# Designing a minibinder against a ferric uptake regulator

A tyrosine stands out from a helix on the target, offering a ring to pack against and a hydroxyl for hydrogen bonds, with a lysine one turn away on either side. The target is a Bacteroidota ferric uptake regulator of the Fur family, and the design facing it is a 72-residue minibinder.

Target sequence: MGPELEVKLEEKSIKPTTMRLLVLKKLVDSNVAISLNDLESKFDRADKATLYRTLKTFEKKKLIHSIEDGTGAVKYALCEEGCACEPKDQHTHFHCIKCNETYCLTQSKIPAASIPAGFNALSVSMVYQGVCNKCS

Starting binder sequence: SEEEFYKKLAKIFAKLNFEEQKDFLFEVFFESRYQLKVLAKYIVEEMSREGFRKILKENGFSEKDIAYIMSN

The two are predicted to dock like this:
């Protein structure tokens, strides 16, 4: 937990607090994207509004990104180091319909598409629906 | 009917005090942001778009989430 987590926050201009360090630890320890309910379940007594604000601060500072995986709930995952999390750097995601986990496929870039002249795309997302290797 | 269910929930929400409304909003949002968007259509019929937007702002929802929730 110690200095590495504090450095990660400071690199994104986020002042370390106890709550921010604890939430970051949970995100770093996860191999999959986390919903708000999943994150809350990892704390004994977490205030939902506090968790929400913490994640929104992390998202605004580009420490994490949000994922809509088709379930209706928003999930979050850490941005890769060195990634600006701009639209052209976005990777694909995979939602397992069996275990409901959502994976970041960081090696899978979203294919470039032709956008008509005059259209200004602000973001793009691609989510596979399927069955992961652990549920196959 | 599903419409009658949401209309009933919206009427209940409109009568809740501030702390109860806060708890309700985050409980639904944590479960499904989409479900809160669907419910919002009926809540605005009970209290107005501007009234509900103010409640969302006072509870600390981001402008992006408010826009999504109220996009109906």
């Amino acid at each position: 937990m110690g200095p590495e987590l504090e450095v990660k926050l400071e690199e994104k201009s986020i002042k370390p607090t106890t709550m921010r360090l604890l939430v970051l630890k949970k995100l770093v320890d996860s191999n999959v994207a986390i919903s708000l309910n999943d994150l809350e379940s990892k704390f004994d007594r977490a205030d939902k509004a506090t968790l929400y604000r913490t994640l929104k601060t992390f998202e605004k500072k580009k420490l994490i990104h949000s994922i809509e995986d088709g379930t209706g709930a928003v999930k979050y995952a850490l941005c890769e180091e060195g990634c600006a999390c701009e639209p052209k750097d976005q990777h694909t995601h995979f939602h397992c319909i069996k275990c409901n986990e959502t994976y970041c496929l960081t090696q899978s870039k979203i294919p470039a598409a032709s956008i008509p002249a005059g259209f200004n795309a602000l973001s793009v997302s691609m989510v596979y629906q399927g069955v992961c290797n652990k549920c196959s | 009917s599903e419409e009658e269910f949401y209309k009933k929930l919206a009427k209940i929400f409109a009568k809740l005090n501030f702390e109860e409304q806060k708890d309700f909003l985050f409980e639904v949002f944590f479960e499904s942001r989409y479900q809160l968007k669907v419910l919002a259509k009926y809540i605005v019929e009970e209290m107005s778009r501007e009234g509900f937007r103010k409640i969302l702002k006072e509870n600390g929802f981001s402008e992006k989430d408010i826009a999504y929730i109220m996009s109906n």

All structures and all effects of sequence changes described here are computed, not measured. Each mutant carries one change to the binder and is compared with the baseline, the best design so far, which at first is the starting sequence.

1. What does Phe30Leu do? Phe30, in the binder's second helix, lies against the target's Leu36, Asn37, Glu40, Lys48 and Leu51, and its backbone hydrogen-bonds to Asn37. Predicted affinity decreases, and the baseline stands. The mutant has no reliable placement on the target, so its contacts are unknown. Leucine is hydrophobic too, but it probably cannot cover the surface that a broad, flat ring does.

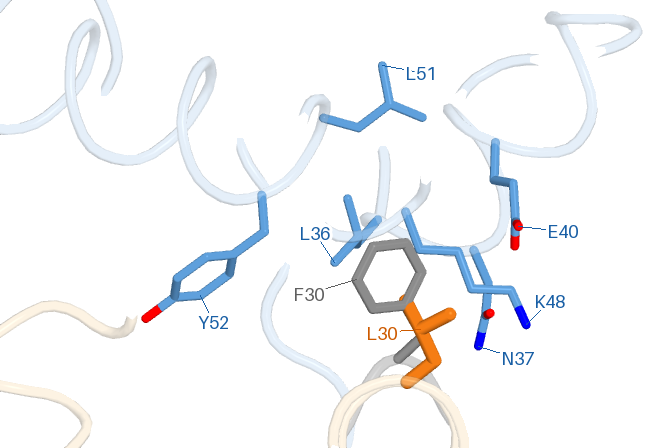
Phe30Leu beside the target's Leu36, Asn37, Glu40, Lys48, Leu51 and Tyr52, with the old side chain in gray, the new one in orange and target residues in blue. In every panel, a dashed line is a polar contact in that particular model; the text counts only contacts that most of the models share.

2. How does Tyr34Ser fare? In the binder's third helix, Tyr34 rests on the target's loop residue Gly72, and their backbones share a hydrogen bond. The change decreases predicted affinity and is dropped. The modelled complex is too uncertain to read. Serine could make the same backbone bond, which suggests that the ring matters, either by covering the glycine or by steadying the binder's own structure.

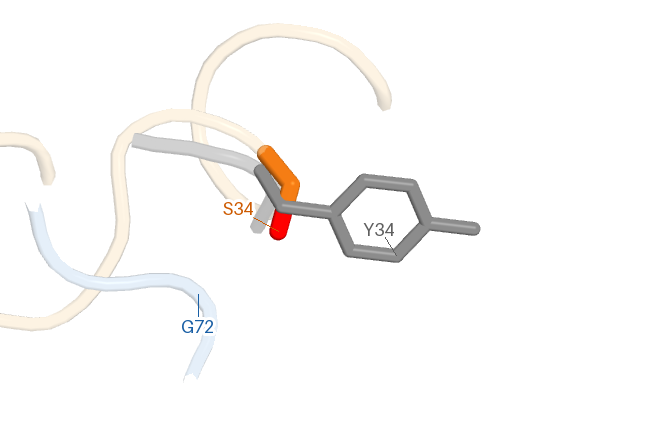
Tyr34Ser next to the target's Gly72.

3. What follows from Phe61Gln, in a binder loop where Phe61 leans against the target's Tyr52? A decrease in predicted affinity follows, so Phe61 stays. No dependable binding arrangement emerges. A flexible, polar amide may be a poor substitute for a hydrophobic ring, whether in meeting the tyrosine or in holding the loop in shape.

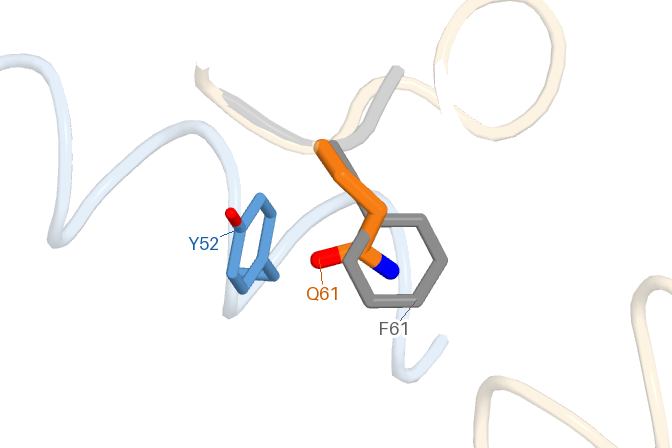
Phe61Gln near the target's Tyr52, with the mutant superimposed on the baseline's pose.

4. What is the effect of Phe26Ile? From the binder's second helix, Phe26 lies across the target's Lys48, Ala49 and Tyr52. Predicted affinity decreases, and the change is set aside. Where this mutant would sit is unclear. Isoleucine branches close to the backbone and has a shorter reach, so it plausibly cannot span this stretch of target helix.

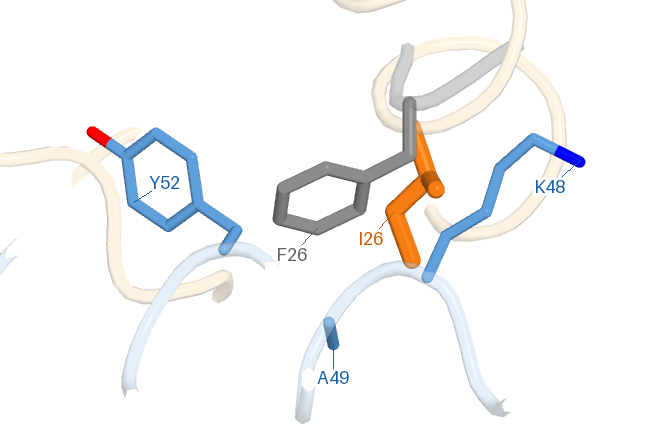
Phe26Ile overlaid on the baseline's pose, with the target's Lys48, Ala49 and Tyr52.

5. How does Phe30Met compare with the baseline, whose ring sits among the target's Leu36, Asn37, Glu40, Lys48 and Leu51? With methionine, predicted affinity decreases, and Phe30 is retained. The prediction gives no trustworthy contacts. Methionine is long and nonpolar, but its thin, flexible chain likely fills the site less well than a rigid ring.

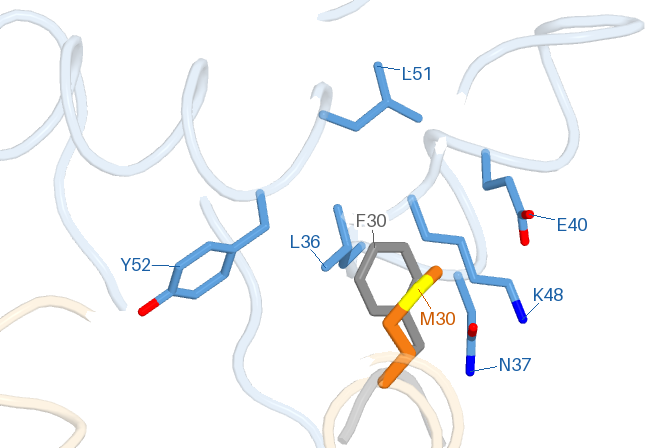
Phe30Met among the target's Leu36, Asn37, Glu40, Lys48, Leu51 and Tyr52.

6. What happens when Phe30Trp puts a larger ring into that same site by the target's Leu36 and Leu51? Predicted affinity decreases, leaving the baseline as it is. The mutant cannot be positioned with confidence. Being aromatic is apparently not enough, and the fused rings may be too bulky or differently shaped from the space available.

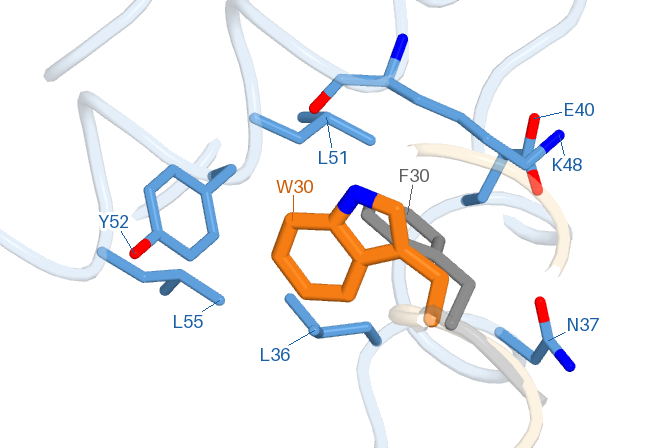
Phe30Trp laid onto the baseline's pose, with the target's Leu36, Asn37, Glu40, Lys48, Leu51, Tyr52 and Leu55.

7. What does Ser62Asp do? The binder's loop residue Ser62 hydrogen-bonds to the target's Tyr52 through both backbone and side chain. Predicted affinity increases greatly, and this mutant becomes the baseline. Asp62 keeps both bonds, and it also packs against the target's Lys56 and forms a salt bridge with it. The likely benefit is that a short carboxylate reaches a positive partner without giving up the tyrosine.

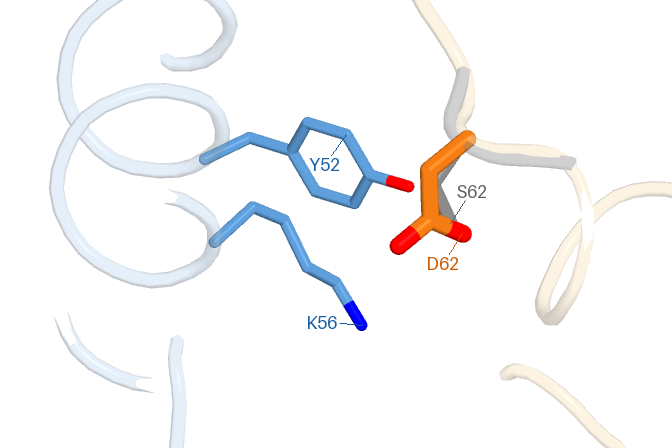
Ser62Asp with the target's Tyr52 and Lys56.

8. How does Asp65Glu fare? Asp65, in the binder's fifth helix, touches and hydrogen-bonds to the target's Tyr52 while forming a salt bridge with its Lys56. There is a large decrease in predicted affinity, so Asp65 stays. No reliable complex is modelled. Since the charge is the same, geometry is the probable cause: an extra methylene could carry the carboxylate past the spot where it serves both partners.

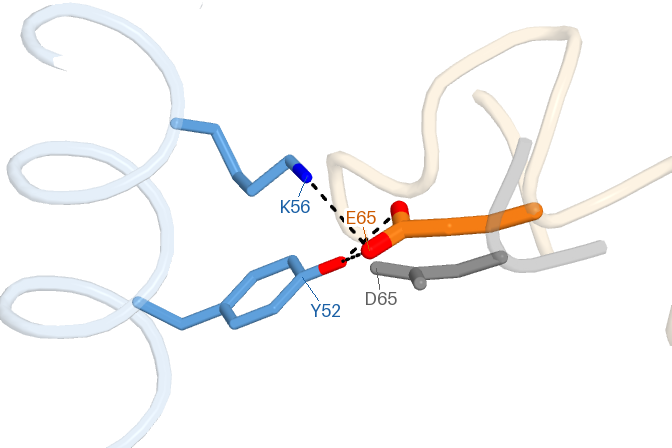
Asp65Glu facing the target's Tyr52 and Lys56.

9. What does Phe30Leu do now that the binder carries Asp62? In this baseline, Phe30 still nestles against the target's Leu36, Asn37, Glu40, Lys48 and Leu51. Predicted affinity decreases sharply, and the change is not kept. Once again the leucine mutant's placement is uncertain. The added salt bridge elsewhere does not seem to make up for the ring's packing.

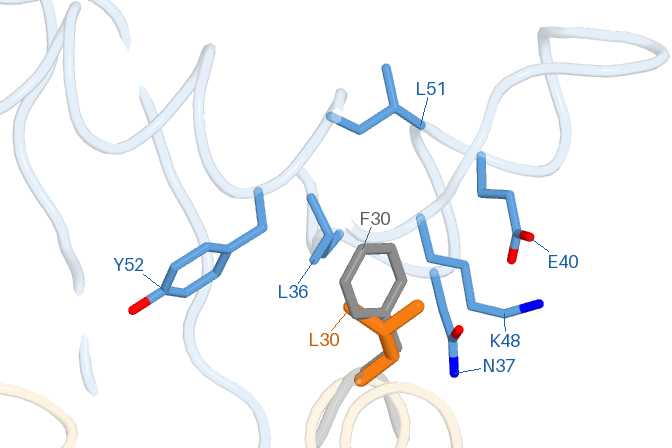
Phe30Leu with the target's Leu36, Asn37, Glu40, Lys48, Leu51 and Tyr52.

10. What comes of Asp62Asn? The binder's Asp62 hydrogen-bonds to the target's Tyr52 and pairs with the charge of its Lys56. Predicted affinity decreases by a wide margin, and the baseline keeps aspartate. Asn62 preserves the hydrogen bonds and still touches Lys56, but the salt bridge is gone, and the binder's Phe30 loses its packing against the target's Asn37. Asparagine and aspartate are nearly the same shape, so the comparison points to charge as the main source of the gain from Ser62Asp.

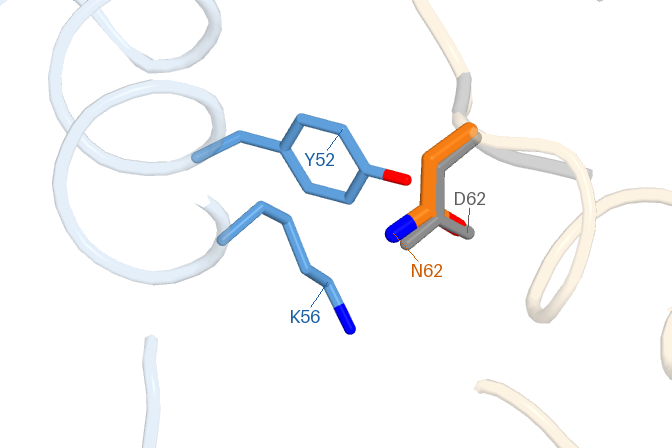
Asp62Asn beside the target's Tyr52 and Lys56.

11. What is the effect of Phe26Tyr, which adds a hydroxyl to the binder ring covering the target's Lys48, Ala49 and Tyr52? Predicted affinity is essentially unchanged, and Phe26 remains in the baseline. Tyr26 covers the same residues. Elsewhere, the binder's Glu27 loses its salt bridge to the target's Lys48, and the binder's Arg33 no longer rests on the target's Val74. Taken with the isoleucine result, this suggests that the ring does the work and the hydroxyl is merely tolerated.

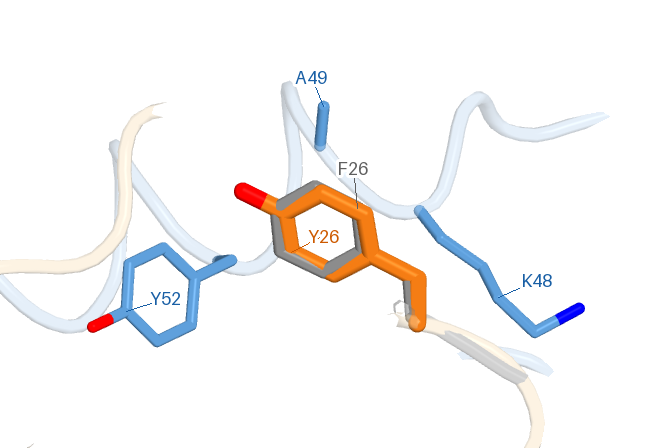
Phe26Tyr against the target's Lys48, Ala49 and Tyr52.

12. How does the same addition fare in Phe30Tyr, where the binder's ring meets the target's Leu36, Asn37, Glu40, Lys48 and Leu51? Here predicted affinity decreases, so the baseline holds. Tyr30 makes a backbone hydrogen bond to Asn37 and bonds through its hydroxyl to the backbone of Lys48, but it loses Leu51. The binder's Tyr34 also stops packing against the target's Gly72. Accommodating the hydroxyl may shift the ring off a hydrophobic contact, at a cost the new bonds do not repay.

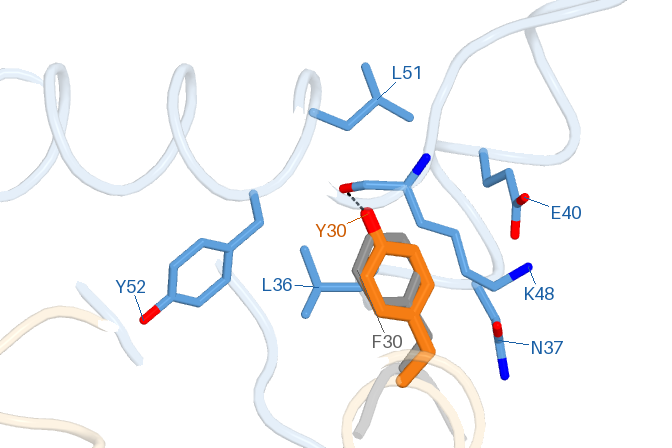
Phe30Tyr amid the target's Leu36, Asn37, Glu40, Lys48, Leu51 and Tyr52.

13. What does Glu27Lys do? Glu27, in the binder's second helix, forms a salt bridge with the target's Lys48. Predicted affinity increases, and Lys27 joins Asp62 in the baseline. The new lysine only grazes Lys48, and the contacts do not explain the gain. One possibility is that the original bridge was worth little, as is common for charge pairs exposed to water.

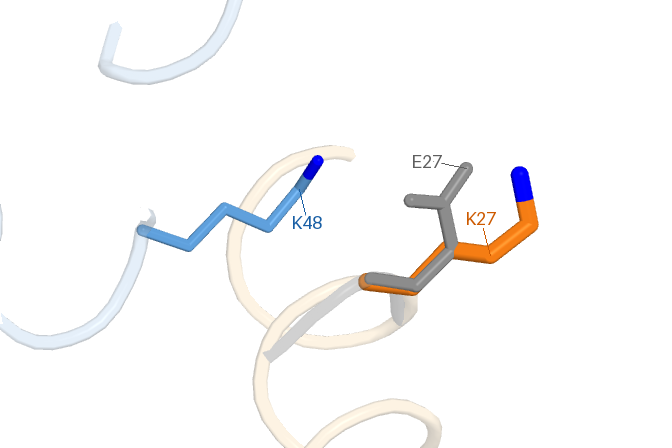
Glu27Lys near the target's Lys48.

14. What follows from Glu31Leu? In the current baseline, the binder's Glu31, at the end of the second helix, makes only faint contact with the target's Asn37 and Ala73. The change decreases predicted affinity and is discarded. Leu31 is just as marginal against both residues, while the binder's Phe30 loses its packing against Asn37. Leucine probably finds too little to bury itself against at this polar edge, and it may disturb its neighbour.

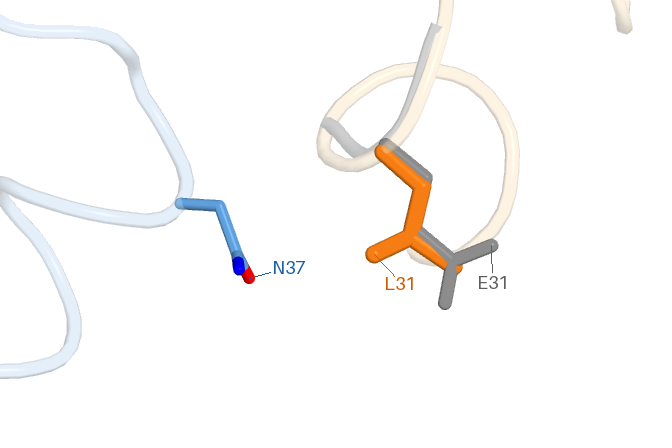
Glu31Leu next to the target's Asn37.

15. How does Phe29Leu fare? Phe29, also in the binder's second helix, contacts the target's Leu36 and Tyr52. An increase in predicted affinity makes this mutant the baseline, with Lys27 and Asp62 carried along. Leu29 reaches the same target residues. The binder's Phe30 regains its backbone hydrogen bond to the target's Asn37, although the binder's Phe61 comes away from Tyr52. The smaller side chain may let the helix settle more comfortably while preserving hydrophobic contact.

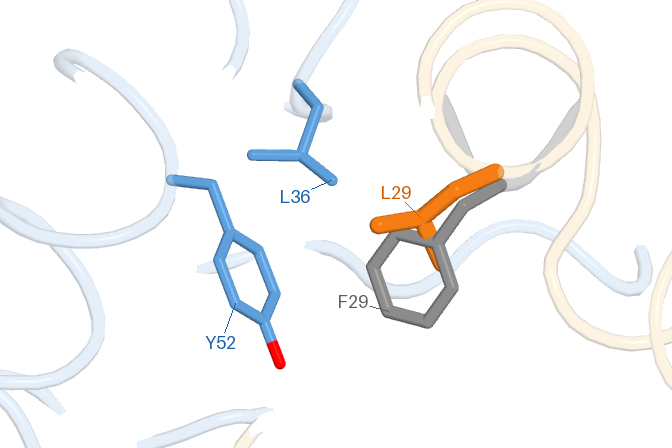
Phe29Leu with the target's Leu36 and Tyr52.

16. What happens with Phe30Ser? The binder's Phe30 now lies against the target's Leu36, Asn37, Glu40, Lys48 and Leu51, with its backbone bonded to Asn37. Predicted affinity decreases, and phenylalanine stays. Ser30 hydrogen-bonds to Asn37 but packs only against Leu36 and Lys48. The binder's Leu29 leaves the target's Leu36, and the binder's Ser32 and Tyr34 lose their hydrogen bonds to the target's Gly72. Farther away, the binder's Lys22 gains a salt bridge to the target's Asp47 and contact with its Ala49, while the binder's Asp23 comes close to the like charge of Asp47. The pattern suggests that without the ring, the binder tilts away from the target's loop.

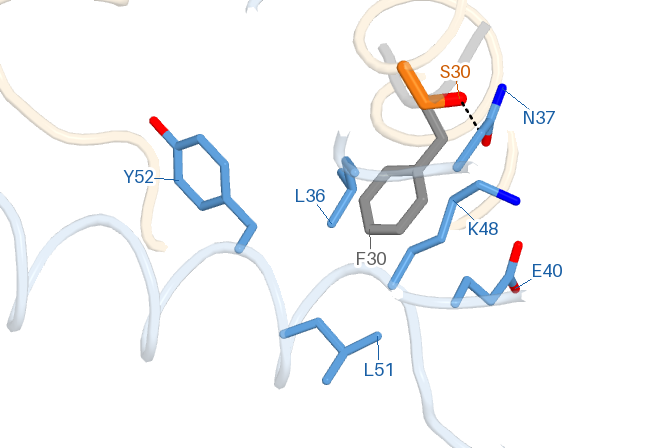
Phe30Ser among the target's Leu36, Asn37, Glu40, Lys48, Leu51 and Tyr52.

The best design overall combines Glu27Lys, Phe29Leu and Ser62Asp. Its predicted affinity is far above that of the starting binder, and its interface is modelled with confidence.

Final binder sequence: SEEEFYKKLAKIFAKLNFEEQKDFLFKVLFESRYQLKVLAKYIVEEMSREGFRKILKENGFDEKDIAYIMSN

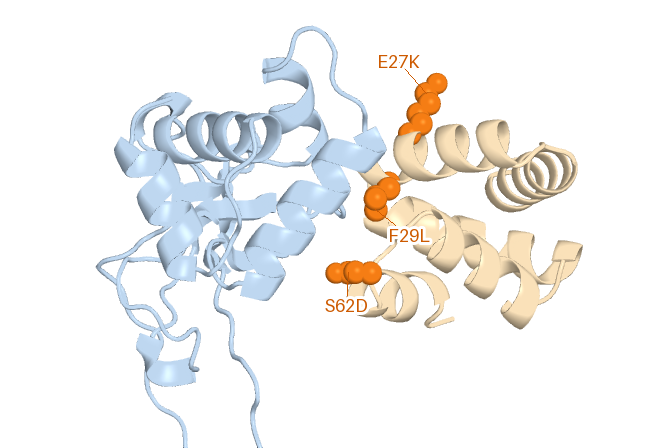
The whole final complex, with the target in pale blue, the binder in pale orange and the side chains that differ from the start as orange spheres.

Against this target, the predictions favor phenylalanine at binder position 30, seated among the target's Leu36, Asn37, Glu40, Lys48 and Leu51. Leucine, methionine, tryptophan, tyrosine and serine all lower predicted affinity there. The neighbouring positions have different preferences. Binder position 26 takes either phenylalanine or tyrosine over the target's Lys48, Ala49 and Tyr52, whereas position 29 does better with leucine than with phenylalanine.

Around the target's Tyr52 and Lys56, the predictions favor short acidic side chains, with aspartate at binder positions 62 and 65. Charge appears to matter at 62 and length at 65, although the final binder's Asp62 also sits near the like charge of the target's Glu59. At the target's loop, the binder's Ser32, Arg33 and Tyr34 hydrogen-bond to the backbone of Gly72, and Arg33 pairs with the target's Glu68 and rests on its Val74. Of these binder positions, only 34 is tested.

Lysine is preferred to glutamate at binder position 27, for reasons the contacts leave open. Beyond replacing Phe30, the binder changes that the predictions advise against are isoleucine at 26, leucine at the polar edge at 31, trading the rings at 34 and 61 for serine and glutamine respectively, removing the charge at 62, and lengthening the acid at 65.